The target is peptidyl-tRNA hydrolase from Methanosarcina acetivorans.

Target sequence: MSEYKQCIVTRDDLKLSKGKFAVQVAHAALSAAEWASKSDLEKWKEGGQKKIVLRVPTIKDLYELKEKARREGLPTALIQDAGLTEIPAGTVTVLGIGPAKEEVIDKVTRDLKLV

Starting antibody Fv, with heavy (HC) and light (LC) chains each numbered sequentially: VH: EVQLVESGGGLVQPGGSLRLSCAASGFTFSKFNMNWVRQAPGKGLEWVGEIRKPTEGGTTHYAESVKGRFTISRDDSKNSLYLQMNSLKTEDTAVYYCARLFIDNYGPGDPDNLEAPWGQGTTVTVSS VL: DIVMTQTPLSLSVTPGQPASISCKSSQSYDPYQIEYSINWVLQKPGQSPQRLIYELSKRFSGVPDRFSGSGSGTDFTLKISRVEAEDVGVYYCMQSLPPKTFGQGTKLEIK

Here is the predicted structure of the unmutated complex.
């Protein structure tokens, strides 16, 4: 049974190509993992690095989730686009949350929809 | 203690060049985006540019007033931020600050993540 | 470039009284985050600038809770509920979308 996971939260109100979307998810996974405690990171890796990709309607939802995650002591990373032709530079695209214990992650993400 | 210390300011003639340095200590420099901000005598703050952390590709952005003349770089092995200033104009006369301006990331693994240090500044004077 | 316009440019406040500073952006990028890119910076006399507020309304560590940020659309406000002598200085709003831009500053004085 997995006790650890990472969630990546995406925005429905952005139209990203499949390639750009995949890269933003990958950025979130790596960047959020950099901020995890050593213990949580190691346990998550041992369990297979479970990742769940979720969706929310707007950027407001991302910032609300970031604050909820911060209050729970969870690592987070907001990912900004580098200014490719699809969206303006500096646009927040995705939010990484965790890795951490599933039960703590669930406090923040339980009601969110899968991509 | 989180610190940023700028250096390399001085007097230079219009058209000249100068290189500013910012030495960081007390935090993991490579995890943070870094900025240069300047303040002309008796004036307000003006953003000069930024350099992103390596995990975000190390990309740079500049204010239009300096684009093409200034180059920001970083050396994460030396915990250092640099500003190369070329083709200097009298309008570039200012105190130059390095700073962490934005919080993109958060986590329990770095307890100083919410600190927002600015350096004490270094003065550049461009005058004939 | 997004222009940030502050009003007033100067204000004088009796200690213990509230103060309010307005900051207006020239554009809104609502799906792109102008509201969450709003920050407030204080420069005390003779000192380097210091951060007060990030992401519209969140206080940096060590910032007293008498400071609050708010706003929506293109209109943003910094409020100080009870001004103290140590609050003197110049207050800047800043938006953090590239290219980042500051307001002109508002000088707060005690009188």

The structures and binding effects described here may be plausible, but all are computed and none is measured.

## Variant 1

LC Glu55Phe scores level with the starting design, which remains the baseline. The glutamate lies against target Tyr63 and forms a salt bridge with target Lys66. Phenylalanine only rests against that lysine, but HC Asp104 and HC Tyr106 gain hydrogen bonds to it, which may offset the lost charge pair.

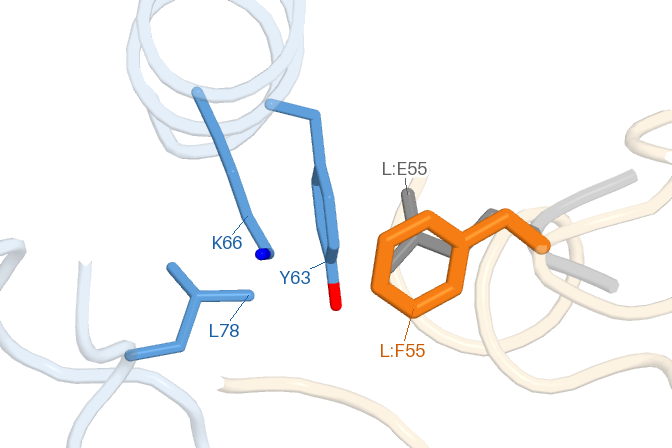
LC Glu55Phe, with the old side chain in gray, the new one in orange and target Tyr63, Lys66 and Leu78 in blue. Only one of the repeated predictions is pictured each time, with dashes for its possible hydrogen bonds; some don't hold up in repeat predictions, and the text doesn't count them.

## Variant 2

LC Gln33Met leaves predicted binding about the same. Methionine keeps the contact with target Ile59 and trades a hydrogen bond to the target Gly90 backbone for packing against target Pro88 and Thr91. The pose also shifts, rearranging CDR-H3 contacts with no net benefit.

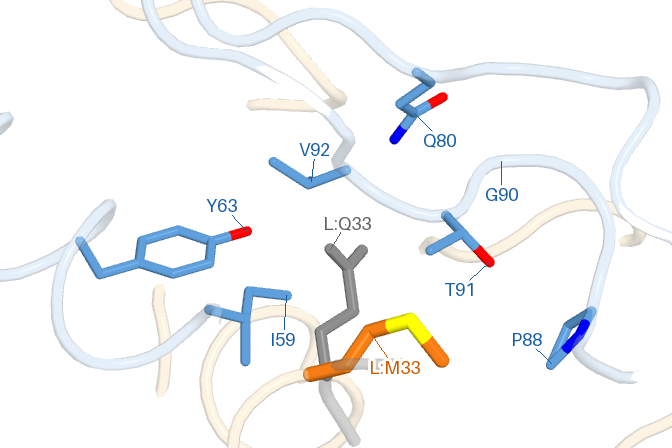
LC Gln33Met with target Ile59, Pro88, Gly90 and Thr91.

## Variant 3

HC Glu56Gln + HC Gly107Ser ties with the baseline. Neither residue at HC 56 holds a steady contact here. At HC 107, where glycine only grazes the target, serine meets target Trp35 and hydrogen bonds to its backbone. HC Lys31 and HC Thr55 lose contacts with target Glu34, possibly cancelling that gain.

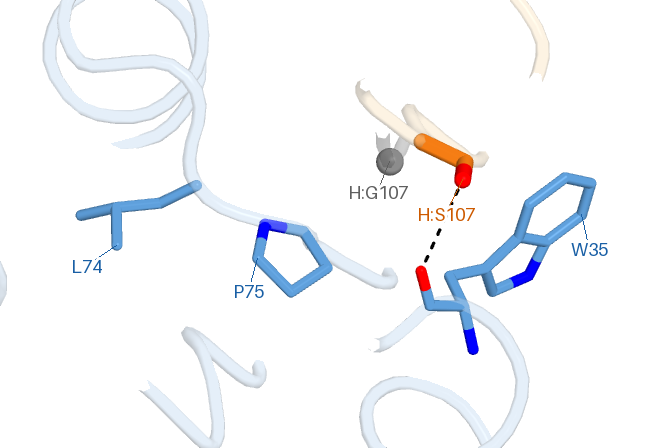
HC Gly107Ser beside target Trp35, Leu74 and Pro75.

## Variant 4

With HC Asn105Gly + LC Tyr36Leu, the score is essentially unchanged. Glycine gives up most of the asparagine's contact with target Trp35 and Ala77. Leucine keeps the tyrosine's contact with target Tyr63 but no longer reaches target Lys60. The pair alone cannot show whether both edits are neutral or their effects cancel.

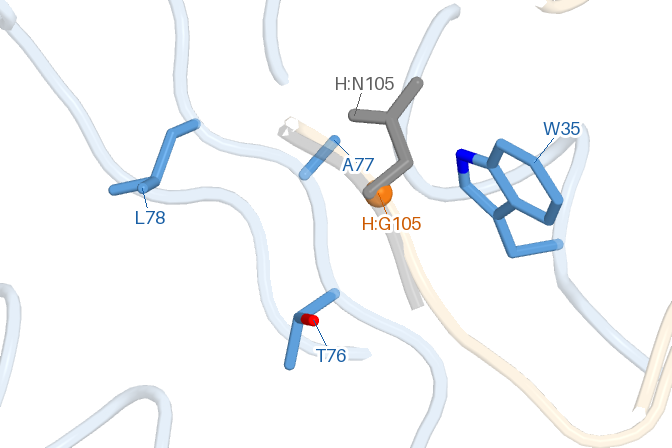
HC Asn105Gly with target Trp35, Thr76, Ala77 and Leu78.

## Variant 5

HC Phe32Ile + HC Gly107Val scores neither above nor below the baseline. Isoleucine loses most of the aromatic ring's packing against target Trp35, while valine settles against that tryptophan, which glycine only brushes. One hydrophobic contact may be replacing another.

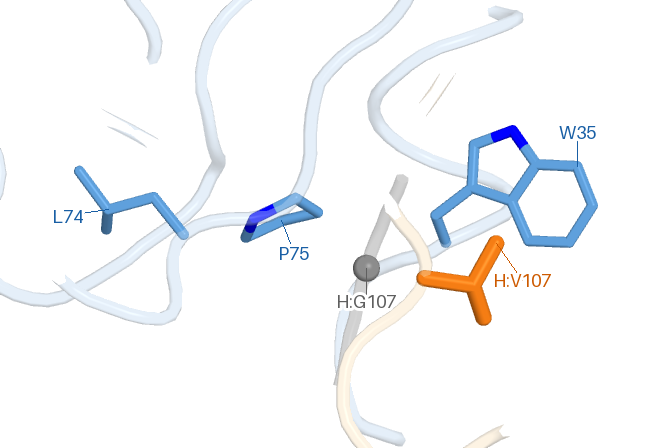
HC Gly107Val near target Trp35, Leu74 and Pro75.

## Variant 6

LC Tyr32Gln + LC Glu55Asn makes no appreciable difference to predicted binding. LC 32 stays at the fringe, near target Ile59. Asparagine at LC 55 drops the salt bridge to target Lys66 and scarcely reaches target Tyr63. The pose shifts, and new hydrogen bonds from HC Lys53 and HC Glu56 to target Ser31 may compensate.

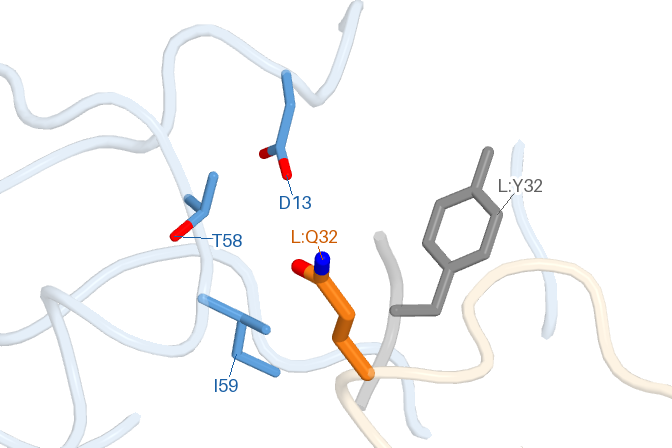
LC Tyr32Gln with target Asp13, Thr58 and Ile59, the old binder overlaid on the new pose.

## Variant 7

HC Asn105Gly alone is predicted to strengthen binding and joins the baseline. Packing against target Trp35 and Ala77 fades to a light touch, and LC Gln33 loses its hydrogen bond to target Gly90, so the contacts do not explain the gain. The flanking HC Asp104 and HC Tyr106 pair backbone to backbone with target Leu78 and Thr76, and glycine may let the loop fit that strand with less strain. By comparison, LC Tyr36Leu appears to cancel this benefit in variant 4.

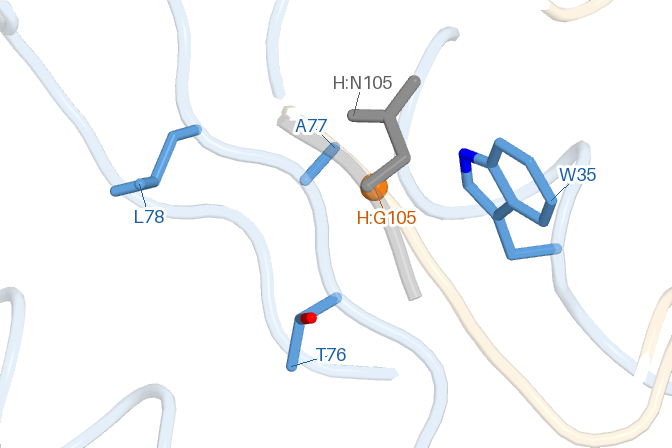
HC Asn105Gly facing target Trp35 and Thr76 to Leu78.

## Variant 8

HC Arg52Trp + LC Leu97Phe scores slightly above the baseline, and both edits are kept. Arginine's hydrogen bond to target Gln80 gives way to an indole lying across target Gln80, Asp81 and Ala82. LC 97 contacts target Gly90 before and after. The broader packing of tryptophan is a plausible cause, though this variant does not separate the edits.

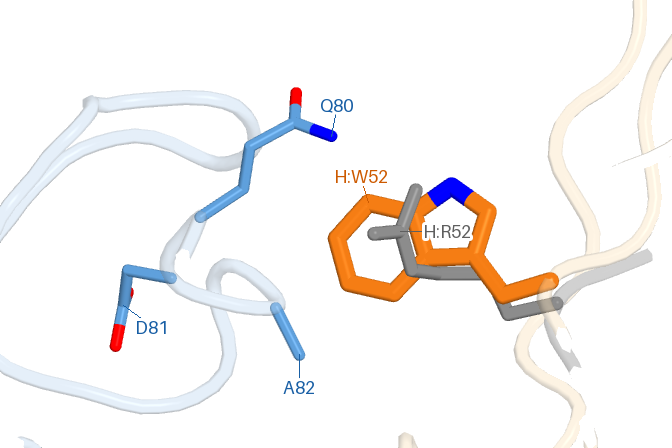
HC Arg52Trp against target Gln80, Asp81 and Ala82.

## Variant 9

LC Tyr29Val is probably inferior by the score and is not kept. Neither side chain touches the target consistently. Elsewhere, LC Tyr36 loses target Lys60 while CDR-H2 gains contacts, which leaves no clear explanation.

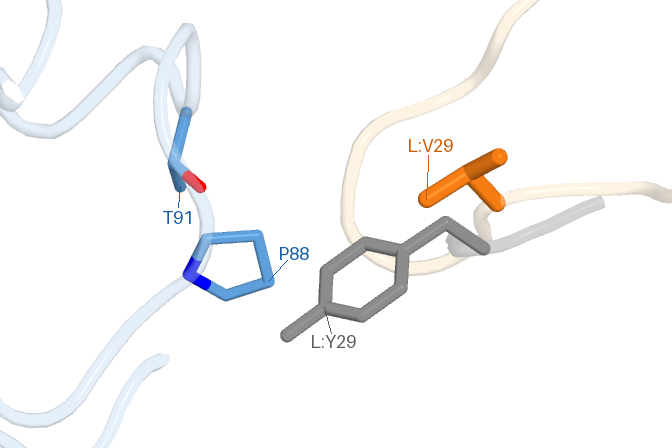
LC Tyr29Val with target Pro88 and Thr91.

## Variant 10

HC Lys53Asn is predicted to weaken binding, so lysine stays. It only skims target Ser31, Glu34 and Trp35, and the shorter asparagine makes no lasting contact. Losing a positive charge near target Glu34 may matter more than such light contact suggests.

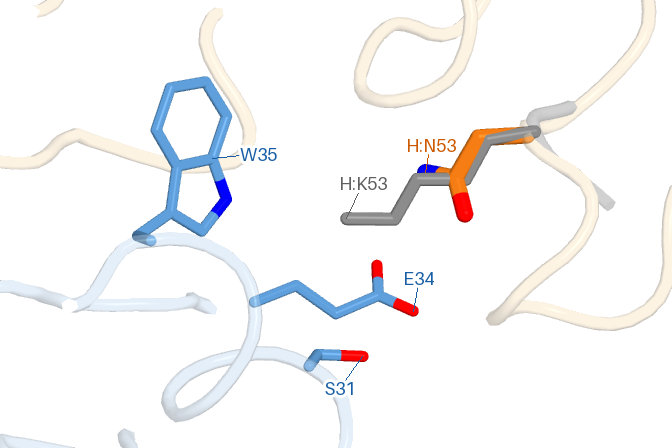
HC Lys53Asn near target Ser31, Glu34 and Trp35.

## Variant 11

HC Glu56Gln + HC Asp104Asn is slightly superior by the score and becomes the baseline. HC 56 exchanges a hydrogen bond to target Ser31 for packing against target Ile79 and a hydrogen bond to the target Gln80 backbone. HC 104 keeps its backbone pairing with target Leu78, and HC Lys53 takes over the bond to target Ser31. Amides can donate hydrogen bonds where carboxylates cannot, which may suit this strand. Neither edit is isolated, however, and the pair containing HC Glu56Gln in variant 3 brings no gain.

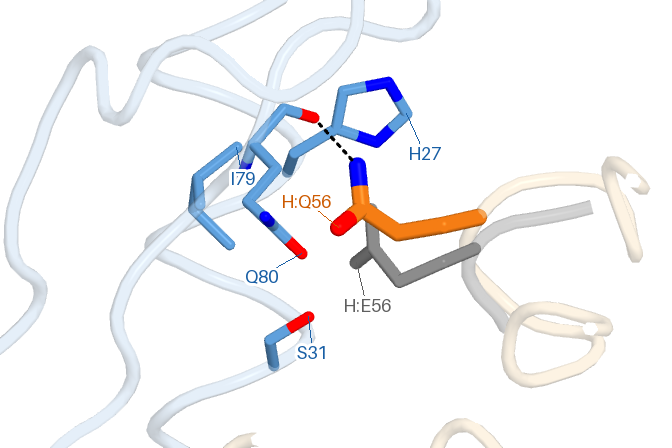
HC Glu56Gln among target His27, Ser31, Ile79 and Gln80.

## Variant 12

HC Gln56Gly + HC Gly107Val scores far below the baseline and is dropped. Glycine removes the glutamine's contacts with target Ile79 and Gln80, and nearby HC Lys53 and HC Thr55 lose target Ser31 and Leu30. Valine again leans on target Trp35. Since that valine is tolerated in variant 5, a loosened CDR-H2 is a likely contributor, but the backgrounds differ and either edit could be responsible.

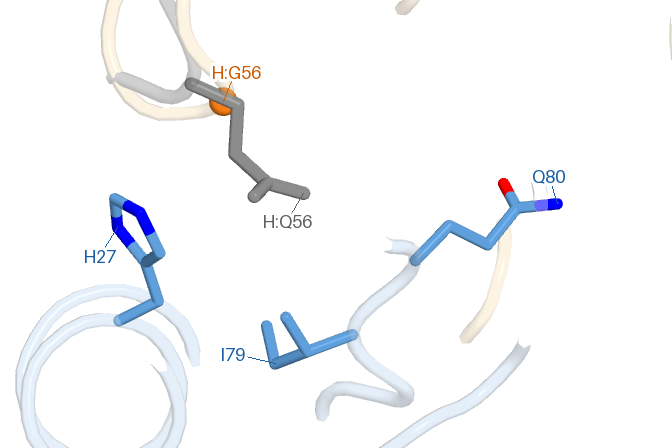
HC Gln56Gly with target His27, Ile79 and Gln80.

## Variant 13

HC Trp52Thr is inferior by the score, and tryptophan is retained. In this baseline the indole covers target Gln80, Asp81, Ala82 and Gly90, whereas threonine has no stable contact. A short side chain apparently cannot span the gap to this surface.

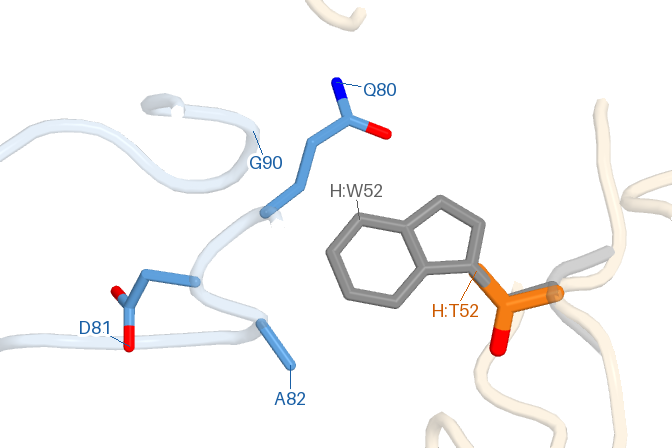
HC Trp52Thr opposite target Gln80, Asp81, Ala82 and Gly90.

## Variant 14

HC Gly109Asp is predicted to strengthen binding slightly and is carried forward. Glycine's backbone hydrogen bond with target Trp35 is replaced by aspartate packing against target Ser37. HC Thr55 gains contact with target Glu34 and LC Tyr36 with target Ile59, but other contacts lapse and LC Lys58 approaches the similarly charged target Lys66. These mixed changes point to no single cause.

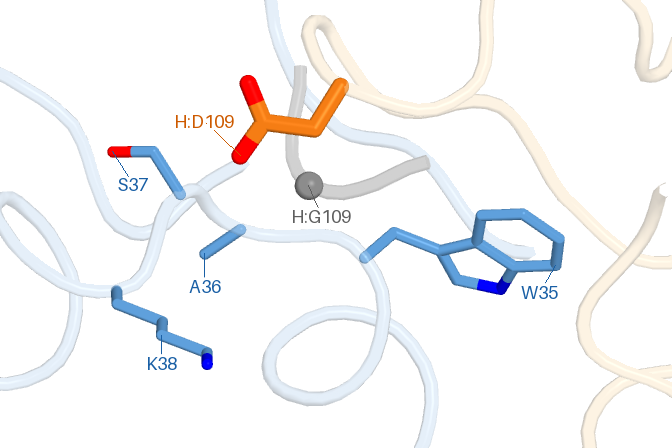
HC Gly109Asp alongside target Trp35, Ala36, Ser37 and Lys38.

## Variant 15

HC Gly107Ser on its own scores below the baseline and is set aside. As in variant 3, serine turns a glancing contact with target Trp35 into packing and a hydrogen bond to its backbone. Meanwhile, HC Asn33 and HC Thr55 lose hydrogen bonds to target Gln80 and Glu34, and HC Phe102 leaves target Leu78. Making room for the side chain seems to cost contacts elsewhere.

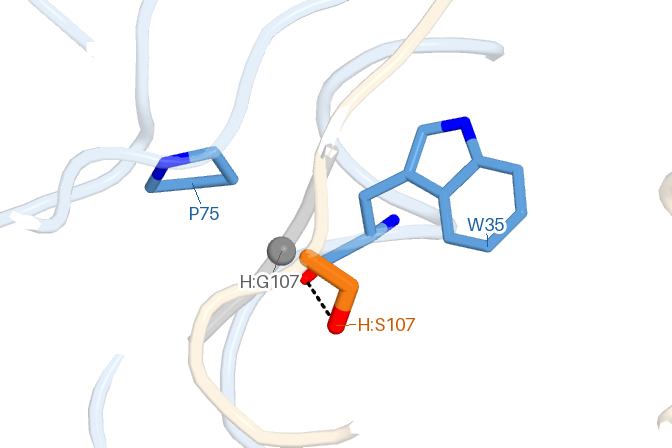
HC Gly107Ser with target Trp35 and Pro75.

## Variant 16

HC Gly105Val is predicted to weaken binding greatly, so glycine remains. Valine restores packing against target Trp35 and Ala77, yet HC Lys53 and HC Thr55 lose their polar links to target Glu34, as does HC Asn33 to target Gln80. With asparagine also inferior to glycine, this site probably has little room, or needs a backbone shape that a branched residue resists.

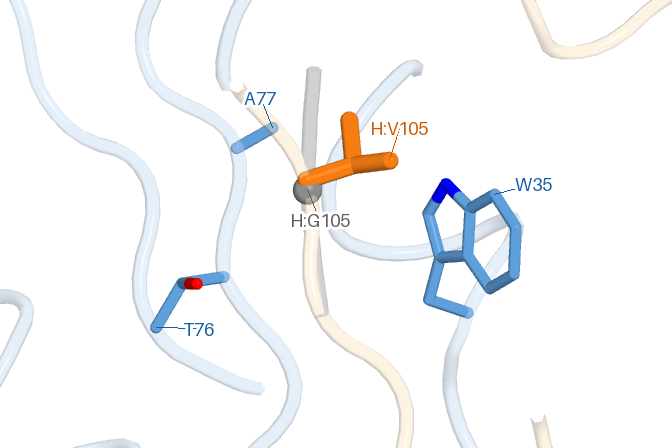
HC Gly105Val next to target Trp35, Thr76 and Ala77.

## Variant 17

HC Trp52Phe scores slightly below the baseline, which stands. Phenylalanine keeps contact with target Gln80 but misses target Asp81 and Ala82. The penalty is milder than for threonine, suggesting that this position rewards a broad aromatic surface.

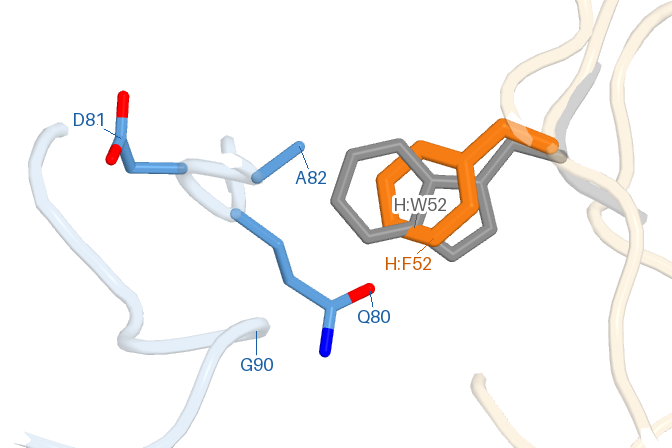
HC Trp52Phe with target Gln80, Asp81, Ala82 and Gly90.

## Final design

The best design is variant 14, which scores far above the start and has a confidently predicted interface. It carries HC Arg52Trp + HC Glu56Gln + HC Asp104Asn + HC Asn105Gly + HC Gly109Asp + LC Leu97Phe.

Final sequences: VH: EVQLVESGGGLVQPGGSLRLSCAASGFTFSKFNMNWVRQAPGKGLEWVGEIWKPTQGGTTHYAESVKGRFTISRDDSKNSLYLQMNSLKTEDTAVYYCARLFINGYGPDDPDNLEAPWGQGTTVTVSS VL: DIVMTQTPLSLSVTPGQPASISCKSSQSYDPYQIEYSINWVLQKPGQSPQRLIYELSKRFSGVPDRFSGSGSGTDFTLKISRVEAEDVGVYYCMQSFPPKTFGQGTKLEIK

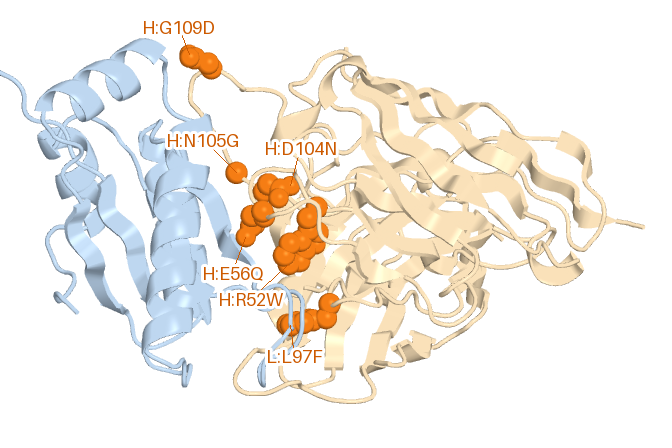
The whole final complex, with the target in pale blue, the binder in pale orange and side chains that differ from the start as orange spheres.

## What the predictions favor

The predictions favor a CDR-H3 whose backbone, at HC 104 and HC 106, pairs with target Leu78 and Thr76. Glycine is preferred between them at HC 105 and is the safest choice at HC 107, while aspartate helps slightly at HC 109. HC Lys31, Phe32, Asp110 and Asn113 surround target Trp35.

In CDR-H2, they favor a large aromatic at HC 52 over target Gln80 to Ala82, with tryptophan the best tried, and lysine at HC 53 near target Ser31 and Glu34. Glutamine at HC 56, reaching the target Gln80 backbone, is supported only by paired edits, as are HC Asn104 and LC Phe97.

On the light chain, tyrosine seems worth keeping at LC 36, against target Ile59, Lys60 and Tyr63, and probably at LC 29. LC 33 and LC 55 tolerate the replacements tried, even at the cost of a hydrogen bond or salt bridge.

The predictions disfavor shrinking the CDR-H2 side chains and filling HC 105 or HC 107 to reach target Trp35, where added local contact comes with losses elsewhere in the interface.